A protein surface that mixes hydrocarbon with charge asks a binder to cover the oily patches without stranding the polar groups beside them. This site, on a DUF732 domain-containing protein from Mycobacteriaceae, posed that problem across helices and adjoining loops bearing aliphatic, aromatic, acidic and basic side chains.

The target sequence was: MDKIKMLMTILAGAGVALWTAGVATADDYMFLDEVRQKVGAPISAEHALKLGHVACDAIRDGVNSGLSFGSARAKADEAVGWAQQDMGLSMSMPDGMFLVEAAEHQLC

The starting binder, a nanobody, was: QLQLVESGGGLVQAGGSMRLSCAASGSIGLKLVGWHRQAPGKQRELVAAILLGKTDYDDSVKGRFTISRDNTKNTVYLQMNSLKVEDTAVYYCAFLSYSLFFAFYWGQGTQVTVSS

Residues are numbered sequentially along each chain, not by an antibody scheme. Every structure and verdict on binding came from computation, and none was checked by experiment.

In the starting model, the binder's Leu30, in the CDR1 loop, lay against the target's Cys56, Arg60 and Cys108. Leu32 joined Leu51, Leu52 and Lys54 of CDR2 around the target's Val63 and Phe69. From CDR3, Tyr98 reached the target's Ile59, Phe69, Arg73 and Glu104, while Phe104 rested on its His105. This design served as the current lead, on which each variant was built until a better one replaced it.

Leu32Phe, in CDR1, was predicted to weaken binding greatly. The leucine had rested against the target's Phe69, and with phenylalanine the complex could no longer be modelled reliably. Aromatic rings can stack favorably, but here a larger, rigid ring probably lacked room.

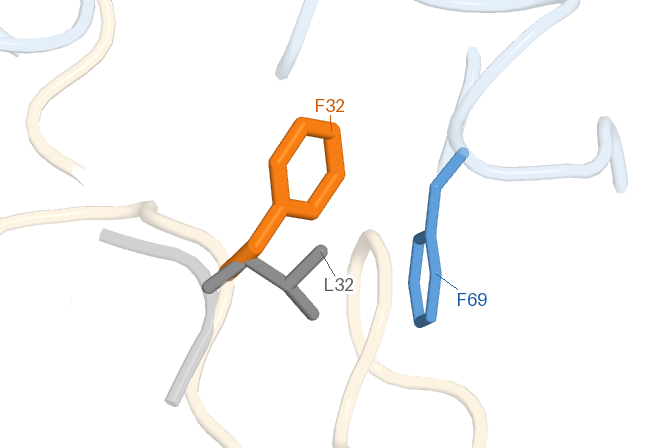
Leu32Phe is laid onto the earlier pose beside target Phe69, with the old side chain gray, the new one orange and the target blue. Only one of the repeated predictions is pictured each time, with dashes for its possible hydrogen bonds; the description keeps to bonds found in a majority of the models.

Leu30Gly sharply diminished predicted binding. This CDR1 leucine had covered the target's Cys56, Arg60 and Cys108 while its backbone hydrogen-bonded to that of Cys108. No dependable pose remained, plausibly because glycine both removed the hydrophobic cover and loosened the loop.

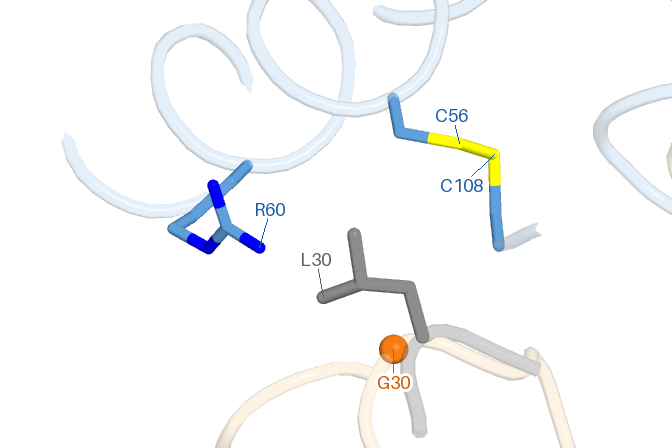
Leu30Gly is overlaid on the earlier pose with target Cys56, Arg60 and Cys108.

With Phe104Thr in CDR3, predicted binding was essentially unchanged, and the mutation was not retained. Threonine still touched the target's His105. The binder's Lys31 gained a hydrogen bond to that histidine's backbone, and its Lys54 reached the target's Leu67 and Ser68. Either the ring contributed little or these additions offset its loss.

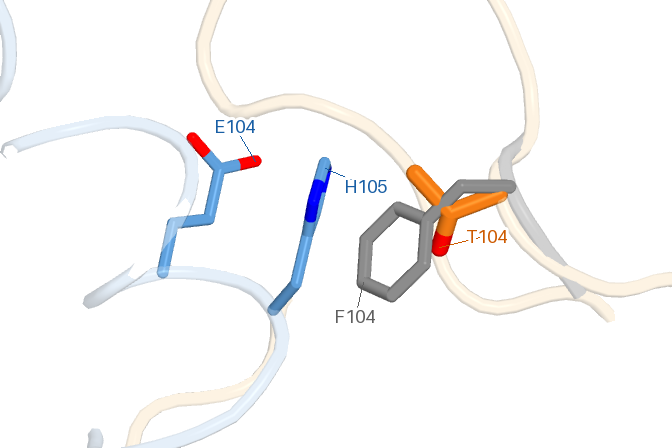
Phe104Thr appears beside target Glu104 and His105.

The CDR2 pair Leu52Tyr/Asp56Trp was predicted to diminish binding severely. Leu52 had lain against the target's Arg60 and Val63, whereas Asp56 only grazed its Phe69. The variant could not be placed with confidence. The bulky aromatics may have crowded the interface, although their effects could not be separated.

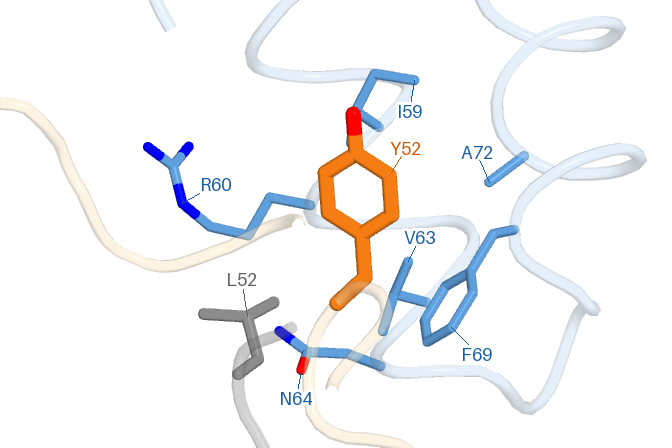
Leu52Tyr is superimposed on the earlier pose among target Ile59, Arg60, Val63, Asn64, Phe69 and Ala72.

Phe104Trp weakened predicted binding by a wide margin. Phenylalanine had leaned on the target's His105, but tryptophan left no credible bound arrangement. Since the small threonine had been tolerated, the fused indole rings probably exceeded the available space.

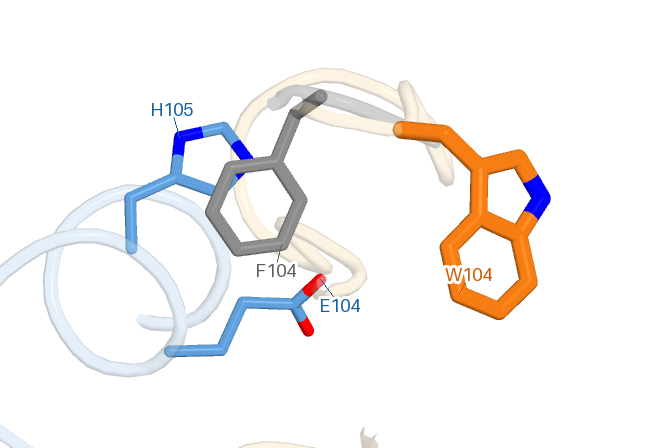
Phe104Trp is laid onto the earlier pose near target Glu104 and His105.

For Lys31Gly/Phe101Tyr, modelled binding was greatly diminished. Lys31 in CDR1 had only brushed the target's Glu104, His105, Gln106 and Cys108, and Phe101 in CDR3 had met its Phe69. The variant's placement was uncertain. A more flexible CDR1 or a poorly accommodated hydroxyl could each have been responsible.

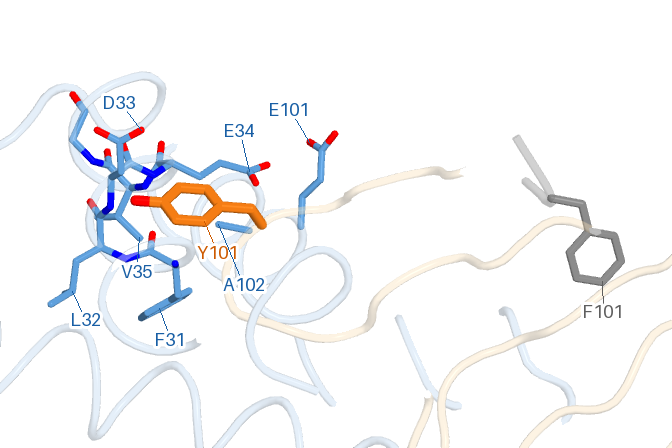
Phe101Tyr is overlaid on the earlier pose with target Phe31 through Arg36, Glu101 and Ala102.

Gly29Arg, in CDR1, was predicted to boost binding, and the variant became the current lead. Glycine had scarcely reached the target's Cys108. Arginine lay against that residue and formed a salt bridge with the target's Asp27. Its long chain and positive tip apparently suited a spot where a carboxylate lay beyond a nonpolar surface.

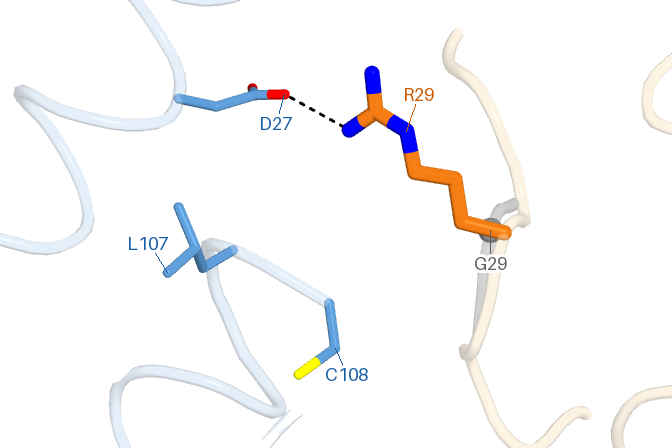
Gly29Arg is shown with target Asp27, Leu107 and Cys108.

Leu30Pro/Tyr98His was predicted to weaken binding drastically. Leu30 had covered the target's Cys56, Arg60 and Cys108, and Tyr98 its Ile59, Arg73 and Glu104, but the variant yielded no trustworthy complex. Proline constrains the backbone and lacks an amide hydrogen, while histidine is smaller and more polar than tyrosine, so either change might have hurt.

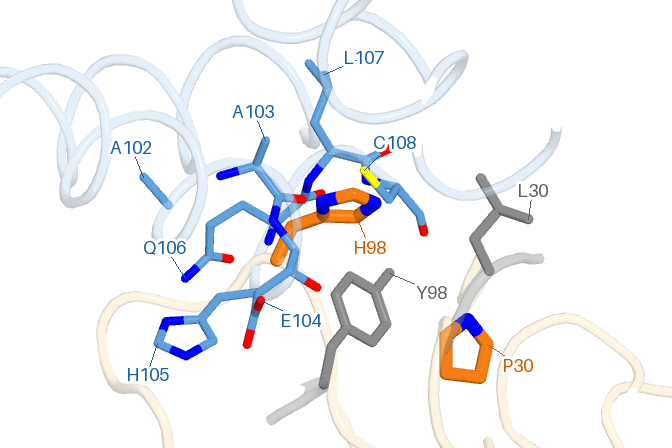
Leu30Pro/Tyr98His is superimposed on the earlier pose with target Ala102 through Cys108.

In CDR3, Leu96Thr/Phe101Ser strengthened predicted binding, and both mutations joined Arg29 in the current lead. Leu96 had made no persistent contact, whereas threonine lightly touched the target's Glu104. Ser101 gave up the phenylalanine's contact with the target's Phe69, which the binder's Leu100 now met, and the binder's Ser99 left the target's Arg73. The loop may have settled into a better fit, but neither mutation could be credited alone.

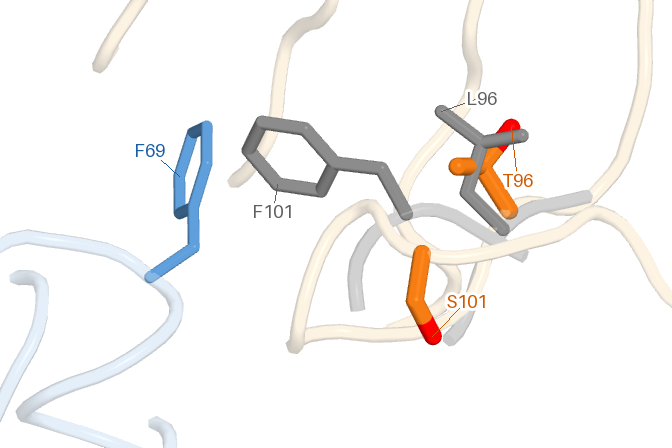
Leu96Thr/Phe101Ser is drawn with target Phe69.

Phe102Arg/Phe104Tyr, also in CDR3, was predicted to boost binding and was carried into the current lead. Phe102 had skimmed the target's Glu101, and arginine found no steady partner, so no new salt bridge explained the gain. Tyr104 lay against the target's Glu104 as well as His105, and the binder's Lys31 gained a hydrogen bond to the Glu104 backbone. A hydroxyl-bearing ring may suit this polar patch, though the tyrosine was not introduced separately.

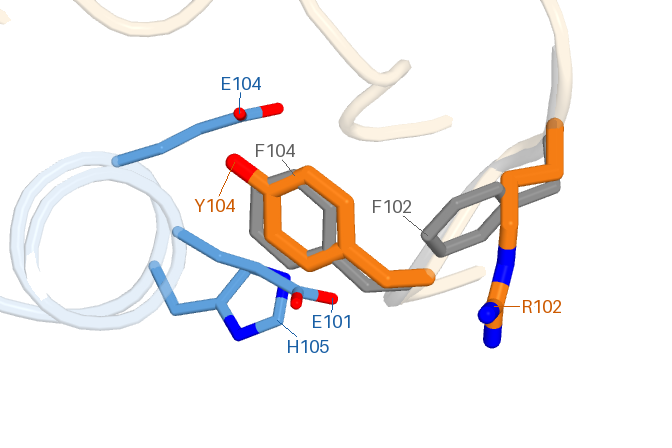
Phe102Arg/Phe104Tyr appears with target Glu101, Glu104 and His105.

Predicted binding weakened steeply with Leu51Ile/Tyr104Asp. Leu51 in CDR2 had touched the target's Val63 and Phe69, and Tyr104 its Glu104 and His105. No reliable pose survived. Aspartate may have been repelled by the target's glutamate, or isoleucine, which branches closer to the backbone, may have fitted the hydrophobic patch poorly.

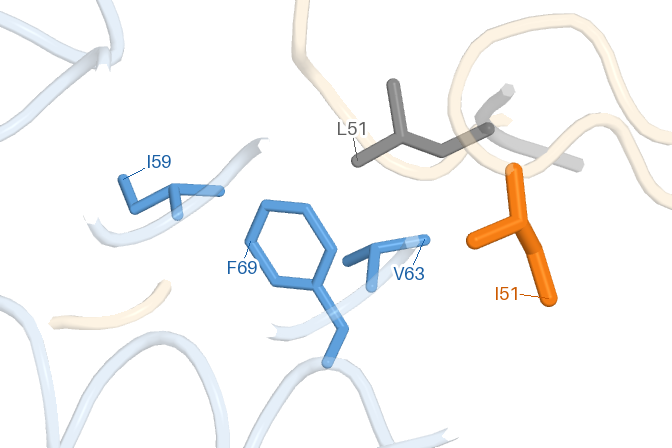
Leu51Ile is shown near target Ile59, Val63 and Phe69.

The single CDR2 mutation Leu52Phe was predicted to diminish binding greatly. Phenylalanine kept the leucine's contacts with the target's Arg60 and Val63 and added Asn64, but the binder's Arg29 came away from the target's Cys108. The ring may have shifted the binder's seating, so that extra local contact came at a cost elsewhere. That reading also fitted the earlier variant containing Tyr52.

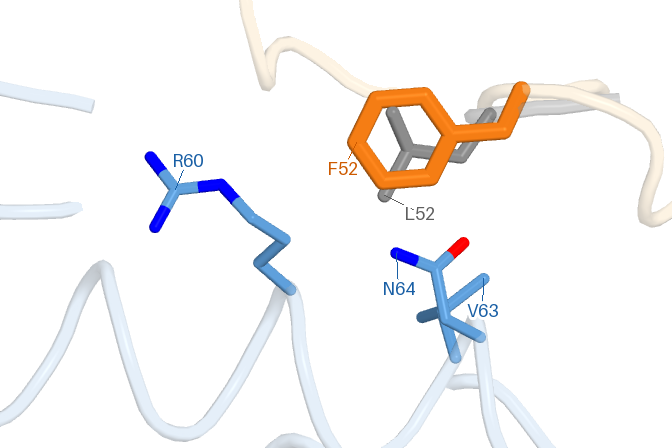
Leu52Phe is drawn beside target Arg60, Val63 and Asn64.

Arg29Tyr weakened predicted binding. The salt bridge to the target's Asp27 and the contact with its Cys108 disappeared, leaving tyrosine just within reach of the target's Arg60. The binder's Leu30 also lost its backbone hydrogen bond to Cys108, which suggested that arginine had helped hold CDR1 in place.

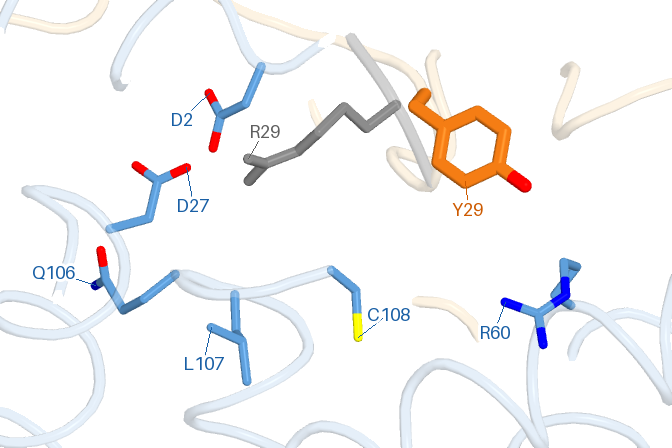
Arg29Tyr appears among target Asp2, Asp27, Arg60, Gln106, Leu107 and Cys108.

With Tyr104Ile, computed binding was sharply diminished. Isoleucine still touched the target's Glu104 and His105, but the binder's Lys31 lost its hydrogen bond to the Glu104 backbone. Tyrosine may have supported that polar arrangement. The contacts only partly explained so large a drop, particularly as threonine had replaced phenylalanine harmlessly in the starting design.

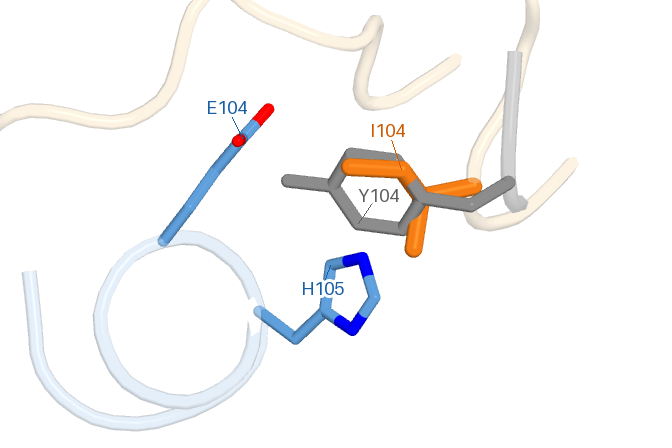
Tyr104Ile is shown against target Glu104 and His105.

Arg29Tyr/Tyr98His was predicted to weaken binding severely. Tyr29 again lacked the salt bridge to the target's Asp27, and Leu30 again lost its backbone bond to the target's Cys108. His98 preserved the tyrosine's contacts, also touching the target's Phe69 and adding a hydrogen bond to its Glu104. Because Arg29Tyr alone had cost less, histidine probably added to the damage, for reasons its contacts did not reveal.

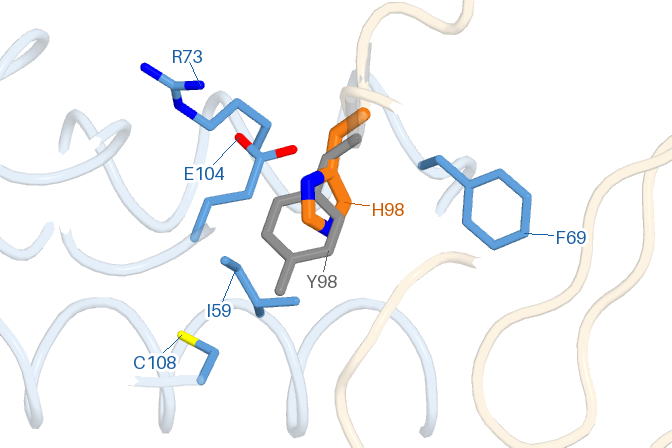
Tyr98His is drawn with target Ile59, Phe69, Arg73, Glu104 and Cys108.

Arg29Ile diminished predicted binding. Where arginine had engaged the target's Asp27 and Cys108, isoleucine made no lasting contact, and the backbone bond from the binder's Leu30 to Cys108 was lost. Glycine, tyrosine and isoleucine had all fared worse than arginine, pointing to a need for reach and positive charge.

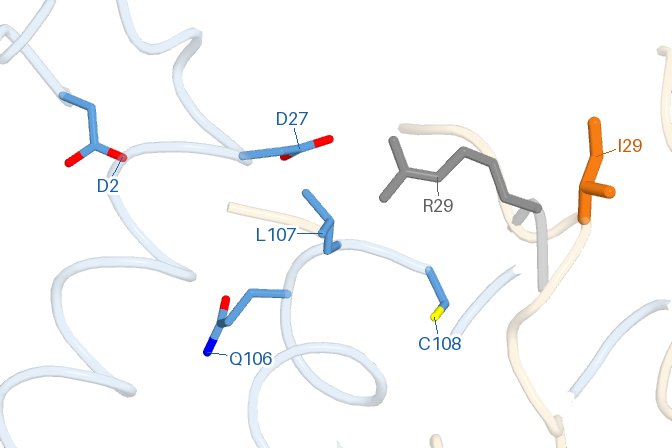
Arg29Ile appears with target Asp2, Asp27, Gln106, Leu107 and Cys108.

Leu32Val/Tyr98Gly was predicted to weaken binding greatly. Val32 still met the target's Phe69. Gly98 retained the backbone hydrogen bonds to the target's Gly70 and Glu104 but lost the ring's packing against Ile59, Arg73 and Glu104, and the binder's Lys31 lost its bond to the Glu104 backbone. The missing ring seemed the likelier cause, although valine was not tested alone.

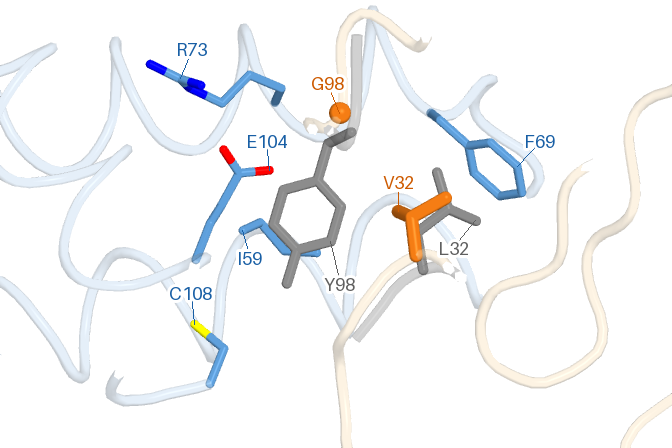
Leu32Val/Tyr98Gly is shown with target Ile59, Phe69, Arg73, Glu104 and Cys108.

The best design overall carried Gly29Arg/Leu96Thr/Phe101Ser/Phe102Arg/Phe104Tyr. Together these mutations were predicted to strengthen binding far beyond that of the start, and the interface was modelled with confidence.

Its sequence was: QLQLVESGGGLVQAGGSMRLSCAASGSIRLKLVGWHRQAPGKQRELVAAILLGKTDYDDSVKGRFTISRDNTKNTVYLQMNSLKVEDTAVYYCAFTSYSLSRAYYWGQGTQVTVSS

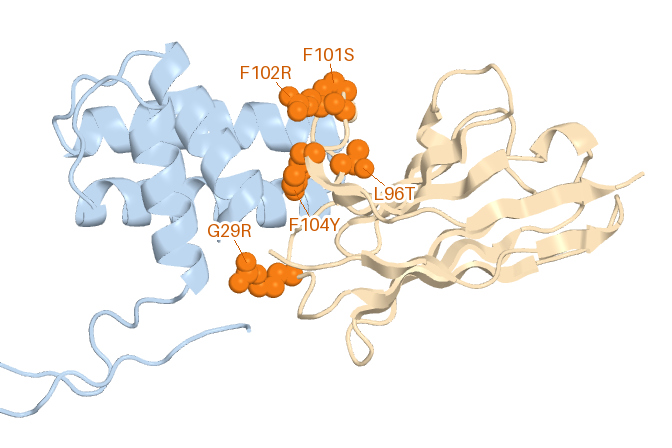
The whole final complex shows the target in pale blue and the binder in pale orange, with side chains that differ from the start as orange spheres.

The predictions favored a binder with closely fitted hydrophobic residues and well-placed polar neighbors. In CDR1, that meant arginine at 29 for the target's Asp27, leucine at 30 over its Cys56, Arg60 and Cys108, and Lys31 bonded to the target backbone at Glu104 and His105. Around the target's Val63 and Phe69, the preferred design kept leucines at 32, 51, 52 and 100, alongside Lys54. In CDR3, tyrosine was favored at 98, spanning the target's Ile59, Arg73 and Glu104, and at 104, against its Glu104 and His105. Binder positions 96, 101 and 102 accepted polar side chains with little direct contact.

The predictions disfavored aromatic rings at binder positions 32 and 52, uncharged residues at 29, glycine at 30, and tryptophan or isoleucine at 104. Smaller residues at 98 and aspartate at 104 were also suspect, though seen only in paired mutations. Touching more of the target did not by itself improve predicted binding, especially when CDR1 lost contact with the target's Asp27 or Cys108.